The target was a SiaC family regulatory phosphoprotein domain-containing protein from Pseudomonadota.

Target sequence: MEKFYLAATNNTPEVDFDFPQRRLSLKGESYPESAAAFYGDILTKTNAFLDTLDQEKIDVSIQLLYFNSSSTKMLFSFFEMLYQAAEAGNAVRLDWYHDVDDETILEFGLELAEDFPAIEFHAHAVE

Starting nanobody, numbered sequentially along the chain: QVQLVESGGGMVQPGGSLRLSCAASGFTISSYFMSWVRRAPGKGPEWVSVISRFGFLTSYADSVEGRFTISRDNAKNTLYLQMNSLKPEDTALYYCAREDFTSGSELPGYWGQGTQVTVSS

Backbone model:
């Protein structure tokens, strides 16, 4: 599968999905007018990519300074896909970045790790 | 046979409270994220809330955040929605839903039949 890249906008994150290198990255803020319109194709491509993998290593990097409730709903779908890939025997690593002062983003990441235990979770405080 | 049965709806005055219940059968809810969806008169369906398998993560539509609380009792195979500070705009048919995440849609793929909530003076 070819690389998939979307530049960040004022209200949507940068999407940098390097499928050949099995590196997936979301960075910025997420409050699109339609979360389904923004994330729908992203999730479809992610699912198609993950279906091709057999015992592979996948690195995921999430650095979202803000995300609204509809984005959260779509992120749960994304994490569920990763979780299913991990349950199928792939090594899925998730690097979760949060502002050192943002307790809400940190707590979300820690609870994520509880709900998706097959994913290798690492939280990173950023100054 | 998979079945979701909502209850606890009714008529209430603005500012009042209701607690909805959803009894699941034919599957174990602990294996799924669960949601509430509502359909107001003359409008399309609106996602209301979602809760993760063990309850650690929840999310709410902006219109209900701070007023509604989703919860689950996996041992009883039951989903709940506590609705406080109800407004006339909350009048809708409320559905319990199982999240399957297969379509990338904002709305869940499997729903119950719903329970009516009416908020009016």

All structures and outcomes here were computed rather than measured, and real binding may differ.

## Variant 1: G104E

The CDR3 substitution G104E was predicted to bind far worse than the starting design. The binder's G104 had only grazed target G40, L43 and M74, and with glutamate there the nanobody could not be placed reliably. A charged side chain was probably costly beside this largely nonpolar patch. The starting design remained the current lead.

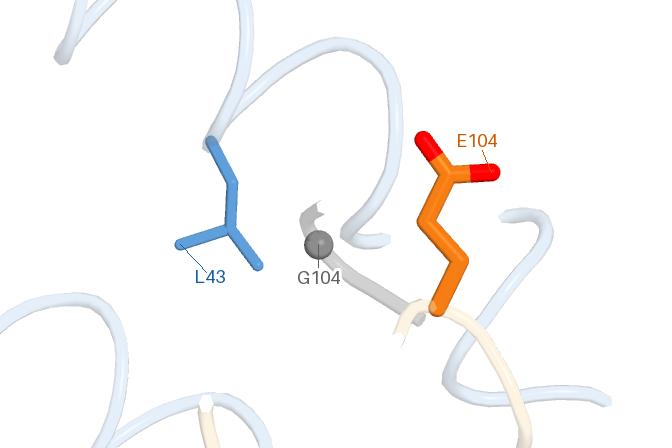
G104E near target L43, with the old residue in gray, the new side chain in orange and the target in blue. Here and below, any dashes link polar atoms that lie close in one sampled model; the text goes by what most predictions agree on, which may be fewer bonds.

## Variant 2: F101T

With F101T, also in CDR3, predicted binding was reduced. The phenylalanine ring had rested against target F76, S77 and E80, whereas threonine reached only E80. A short, polar side chain apparently covered too little of this helical surface, and F101 was retained.

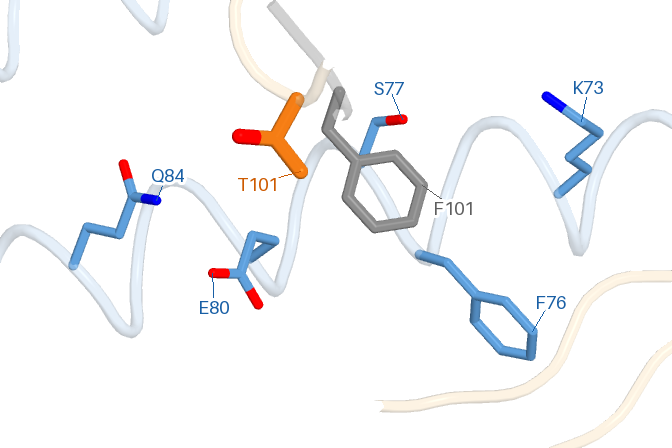
F101T with target K73, F76, S77, E80 and Q84.

## Variant 3: G104Y

G104Y left predicted binding essentially unchanged. Where glycine had made only glancing contact, tyrosine lay against target L43 and M81 and formed a hydrogen bond to N47. The site evidently had room for a large, neutral side chain, but the added contacts brought no clear benefit, and the substitution was not kept.

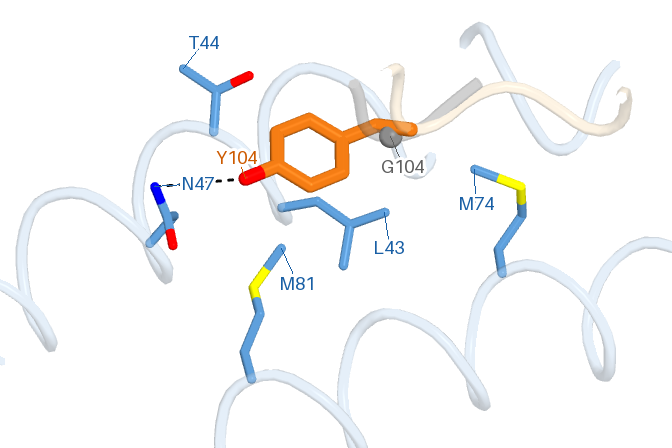
G104Y among target L43, T44, N47, M74 and M81.

## Variant 4: F33I

The CDR1 variant F33I scored about level with the current lead. The binder's F33 had packed against target F76 and F116. Isoleucine touched only F76, and the binder's F101 lost its own contact with that residue. An aromatic ring therefore seemed dispensable at position 33, at least when another hydrophobic group replaced it. The lead kept F33.

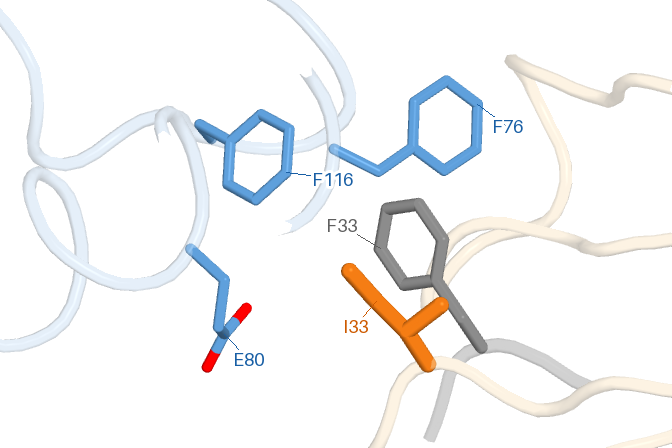
F33I beside target F76, E80 and F116.

## Variant 5: L107D

L107D in CDR3 was computed to be unfavorable and was dropped. Neither residue made a consistent contact with the target, but the interface changed elsewhere. Target K73 lost its packing with binder V50 and its hydrogen bond to the backbone of binder E106, while binder S52 no longer packed against target D115. Leucine may have helped to hold the loop in shape, supporting the interface indirectly.

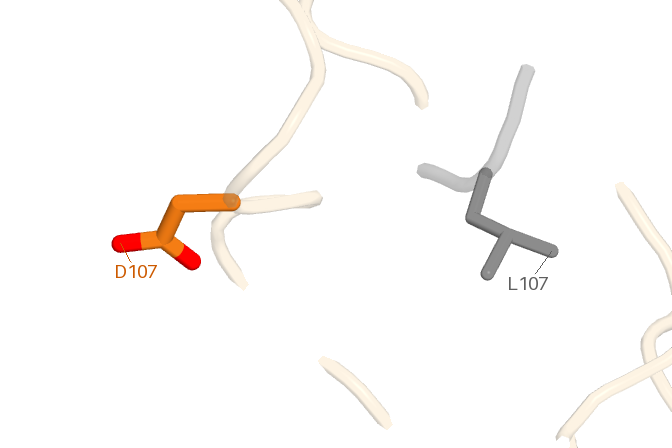
L107D, with the earlier binder superimposed on the new pose and no target residue near enough to draw.

## Variant 6: V50Q

The CDR2 variant V50Q scored far below the current lead. Valine had sat against target K73 and F76, and the glutamine variant gave no dependable model of the complex. A compact hydrophobic group suits an aromatic ring and the hydrocarbon stem of a lysine, so the longer, polar glutamine probably fitted poorly. V50 stayed.

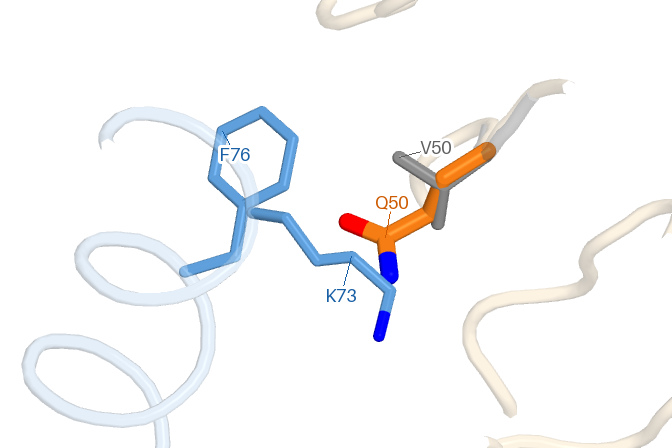
V50Q superimposed on the earlier design's pose, with target K73 and F76.

## Variant 7: F101L

F101L was predicted to bind better and became the current lead. Leucine preserved the contacts with target F76, S77 and E80, and its backbone gained a hydrogen bond to S77. Along the loop, binder T102 now met target M81, and binder E106 met target A36. Leucine seemed long enough to cover the surface that threonine had missed, while its smaller bulk relative to phenylalanine may have let CDR3 settle closer.

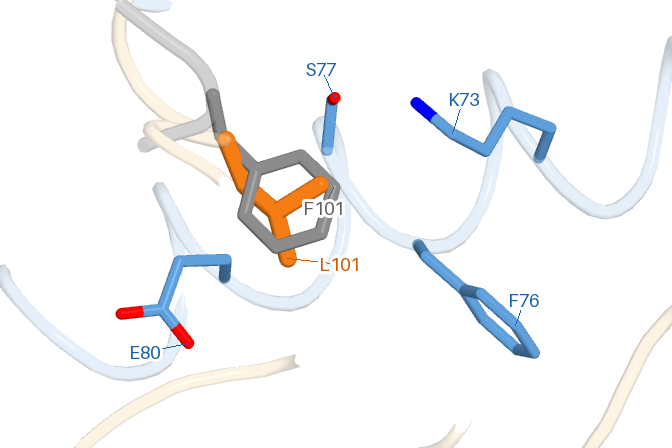
F101L with target K73, F76, S77 and E80.

## Variant 8: G104K

Predicted binding was greatly reduced by G104K, which was discarded. In the current lead, glycine lightly brushed target L43, M74, S77 and M81, whereas lysine only skimmed T44. Packing was also lost between binder V50 and target K73, and between binder T102 and target M81. Since glutamate and lysine both fared badly while tyrosine was tolerated, charge was a likelier obstacle than size.

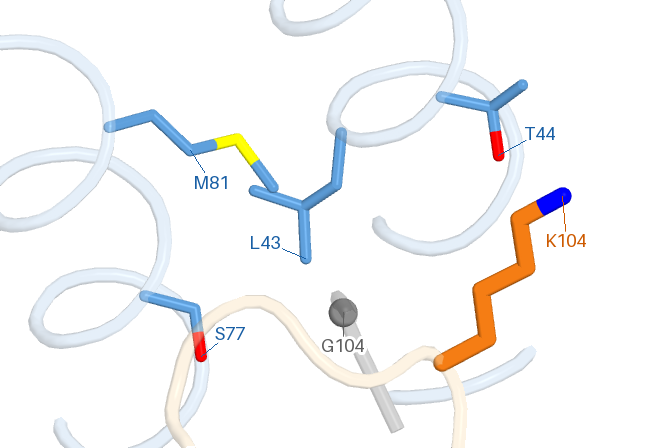
G104K near target L43, T44, S77 and M81.

## Variant 9: R53V

R53V in CDR2 was computed to be strongly unfavorable. Arginine had formed a salt bridge with target E80 and leaned on Y83, but no trustworthy binding arrangement emerged with valine. Valine has neither the reach nor the charge to pair with a carboxylate, which suggested that this interaction helped to anchor the nanobody. R53 was retained.

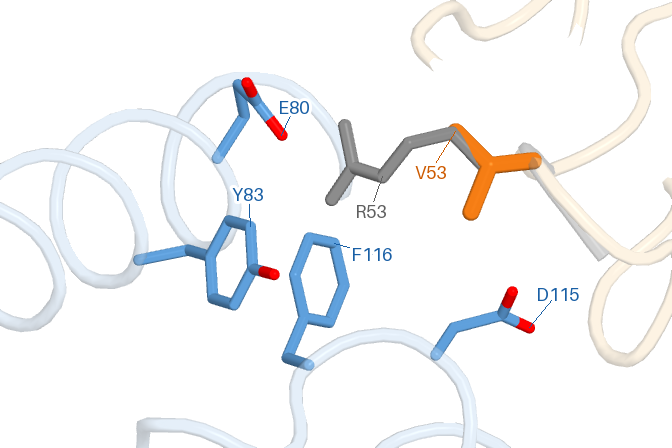
R53V overlaid on the earlier design's pose, with target E80, Y83, D115 and F116.

## Variant 10: L101D

The L101D variant was predicted to bind far worse. Leucine had covered target F76, S77 and E80, while the aspartate variant's position on the target was uncertain. In the lead's arrangement, aspartate would have removed hydrophobic contact and brought a negative charge near target E80, a plausible source of repulsion. The lead kept L101.

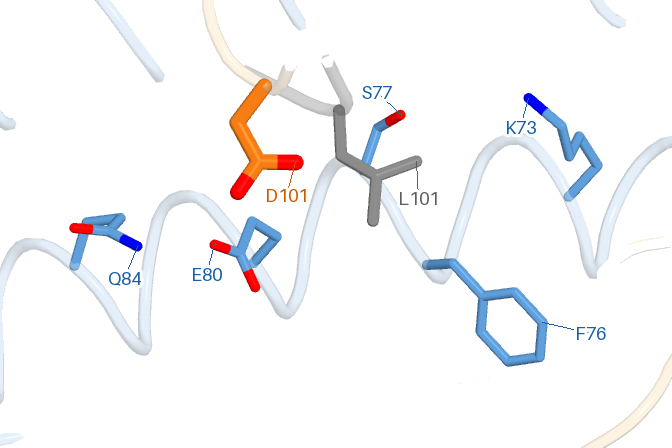
L101D placed on the earlier design's pose, with target K73, F76, S77, E80 and Q84.

## Variant 11: E106L

E106L in CDR3 improved predicted binding and joined F101L in the current lead. Glutamate had touched target A36, whereas leucine lay against target K73 and M74. The hydrogen bond from the binder's backbone to K73 persisted. The gain could have come from the new nonpolar packing or from removing a charge at this spot, and this variant alone could not separate those explanations.

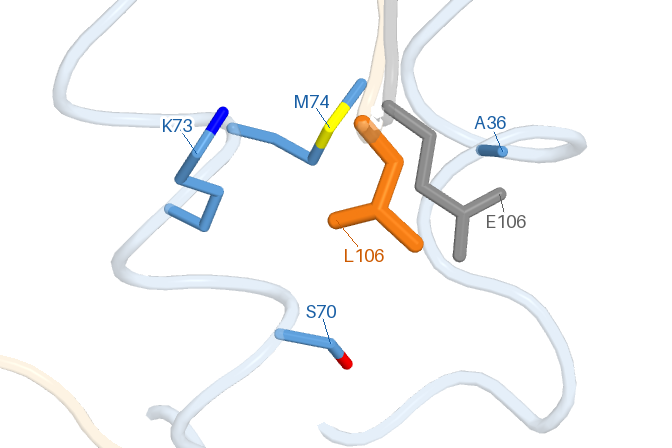
E106L with target A36, S70, K73 and M74.

## Variant 12: V50W

V50W scored far below the current lead and was set aside. Like valine, tryptophan contacted target K73 and F76, and binder L106 even gained contact with target S70. However, binder W47 lost its packing on target K73. Hydrogen bonds also disappeared between the backbone of binder F54 and target D115, and between binder S59 and the backbone of target S69. The bulky ring probably displaced its surroundings, which, together with V50Q, pointed to limited room here.

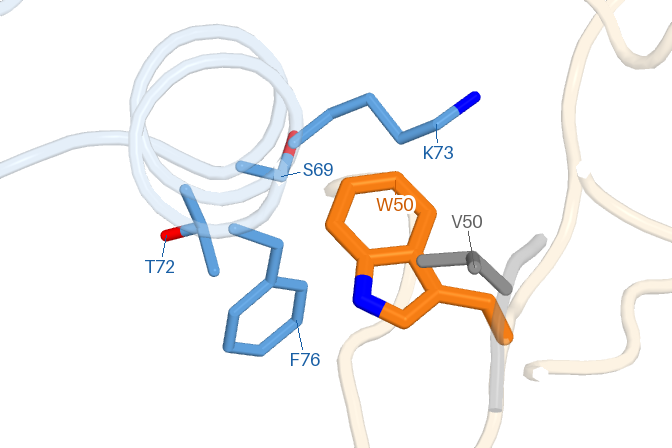
V50W beside target S69, T72, K73 and F76.

## Variant 13: E99L

With the CDR3 substitution E99L, predicted binding was sharply reduced. Glutamate had formed a salt bridge with target K73, whereas leucine found no stable partner on the target. Binder V50 also lost contact with target K73, and binder S59 lost its hydrogen bond to target S69 and its packing on T72. The charge pair appeared to align the wider interface, and E99 was kept.

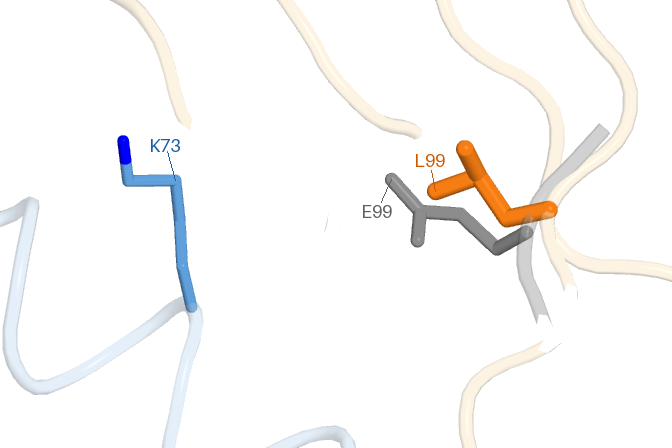
E99L with target K73.

## Variant 14: L106V

L106V was computed to be roughly neutral, so leucine stayed in the lead. Valine maintained the backbone hydrogen bond to target K73 but gave up leucine's packing against K73 and M74. Because that loss cost little, the earlier gain from E106L probably owed more to removing the glutamate than to leucine's particular contacts.

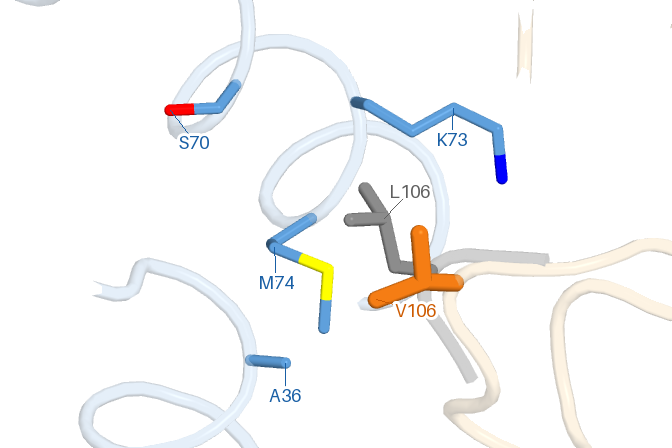
L106V near target A36, S70, K73 and M74.

## Variant 15: L106Y

L106Y scored above the current lead and was adopted. Tyrosine retained the backbone hydrogen bond to target K73 and the packing against K73 and M74, and it also reached A36 and S70. Its broad, uncharged ring apparently spanned a patch that the other side chains had covered only in part, if at all.

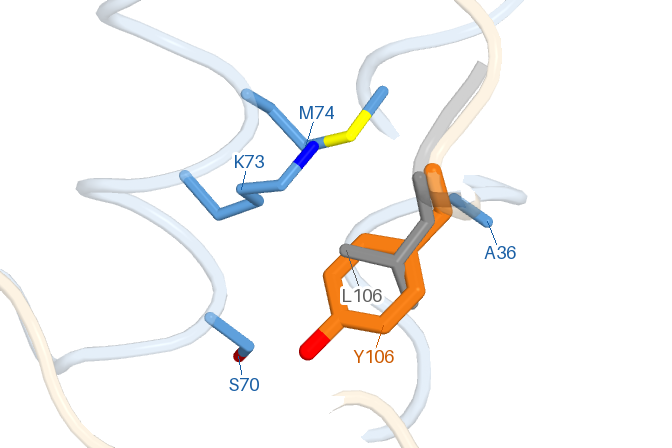
L106Y with target A36, S70, K73 and M74.

## The final design

The best design overall carried F101L and E106Y relative to the starting nanobody, and it was predicted to bind far better, with a confidently modelled interface.

Final sequence: QVQLVESGGGMVQPGGSLRLSCAASGFTISSYFMSWVRRAPGKGPEWVSVISRFGFLTSYADSVEGRFTISRDNAKNTLYLQMNSLKPEDTALYYCAREDLTSGSYLPGYWGQGTQVTVSS

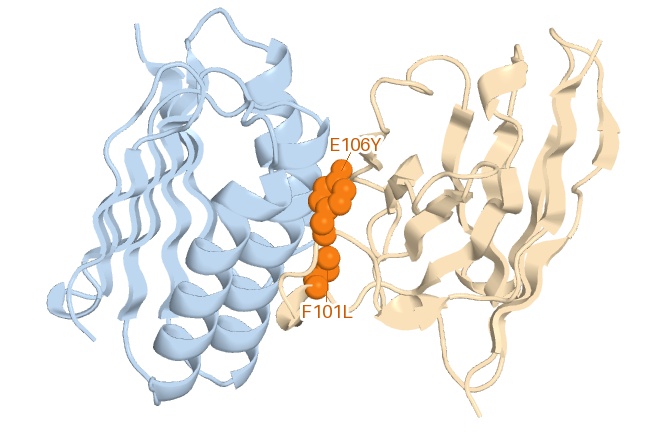
The final complex, with the target in pale blue, the binder in pale orange and the side chains changed by F101L and E106Y as orange spheres.

The predictions favored a binder that combined hydrophobic packing around target F76 with complementary charges, pairing binder E99 with target K73 and binder R53 with target E80. On the binder, they favored a compact nonpolar residue at 50, leucine at 101 and an uncharged residue at 106, where tyrosine did best. Position 33 accepted phenylalanine or isoleucine. Binder W47, S52, F56, L57, S59, Y60 and D62 supplied further contacts, including hydrogen bonds to target S69 and D115, and the backbone of binder T102 bonded to target N47, but these positions were never varied.

The computed results argued against removing either salt bridge, enlarging binder position 50, placing a short polar or acidic residue at 101, adding either charge at 104, or replacing L107 with aspartate.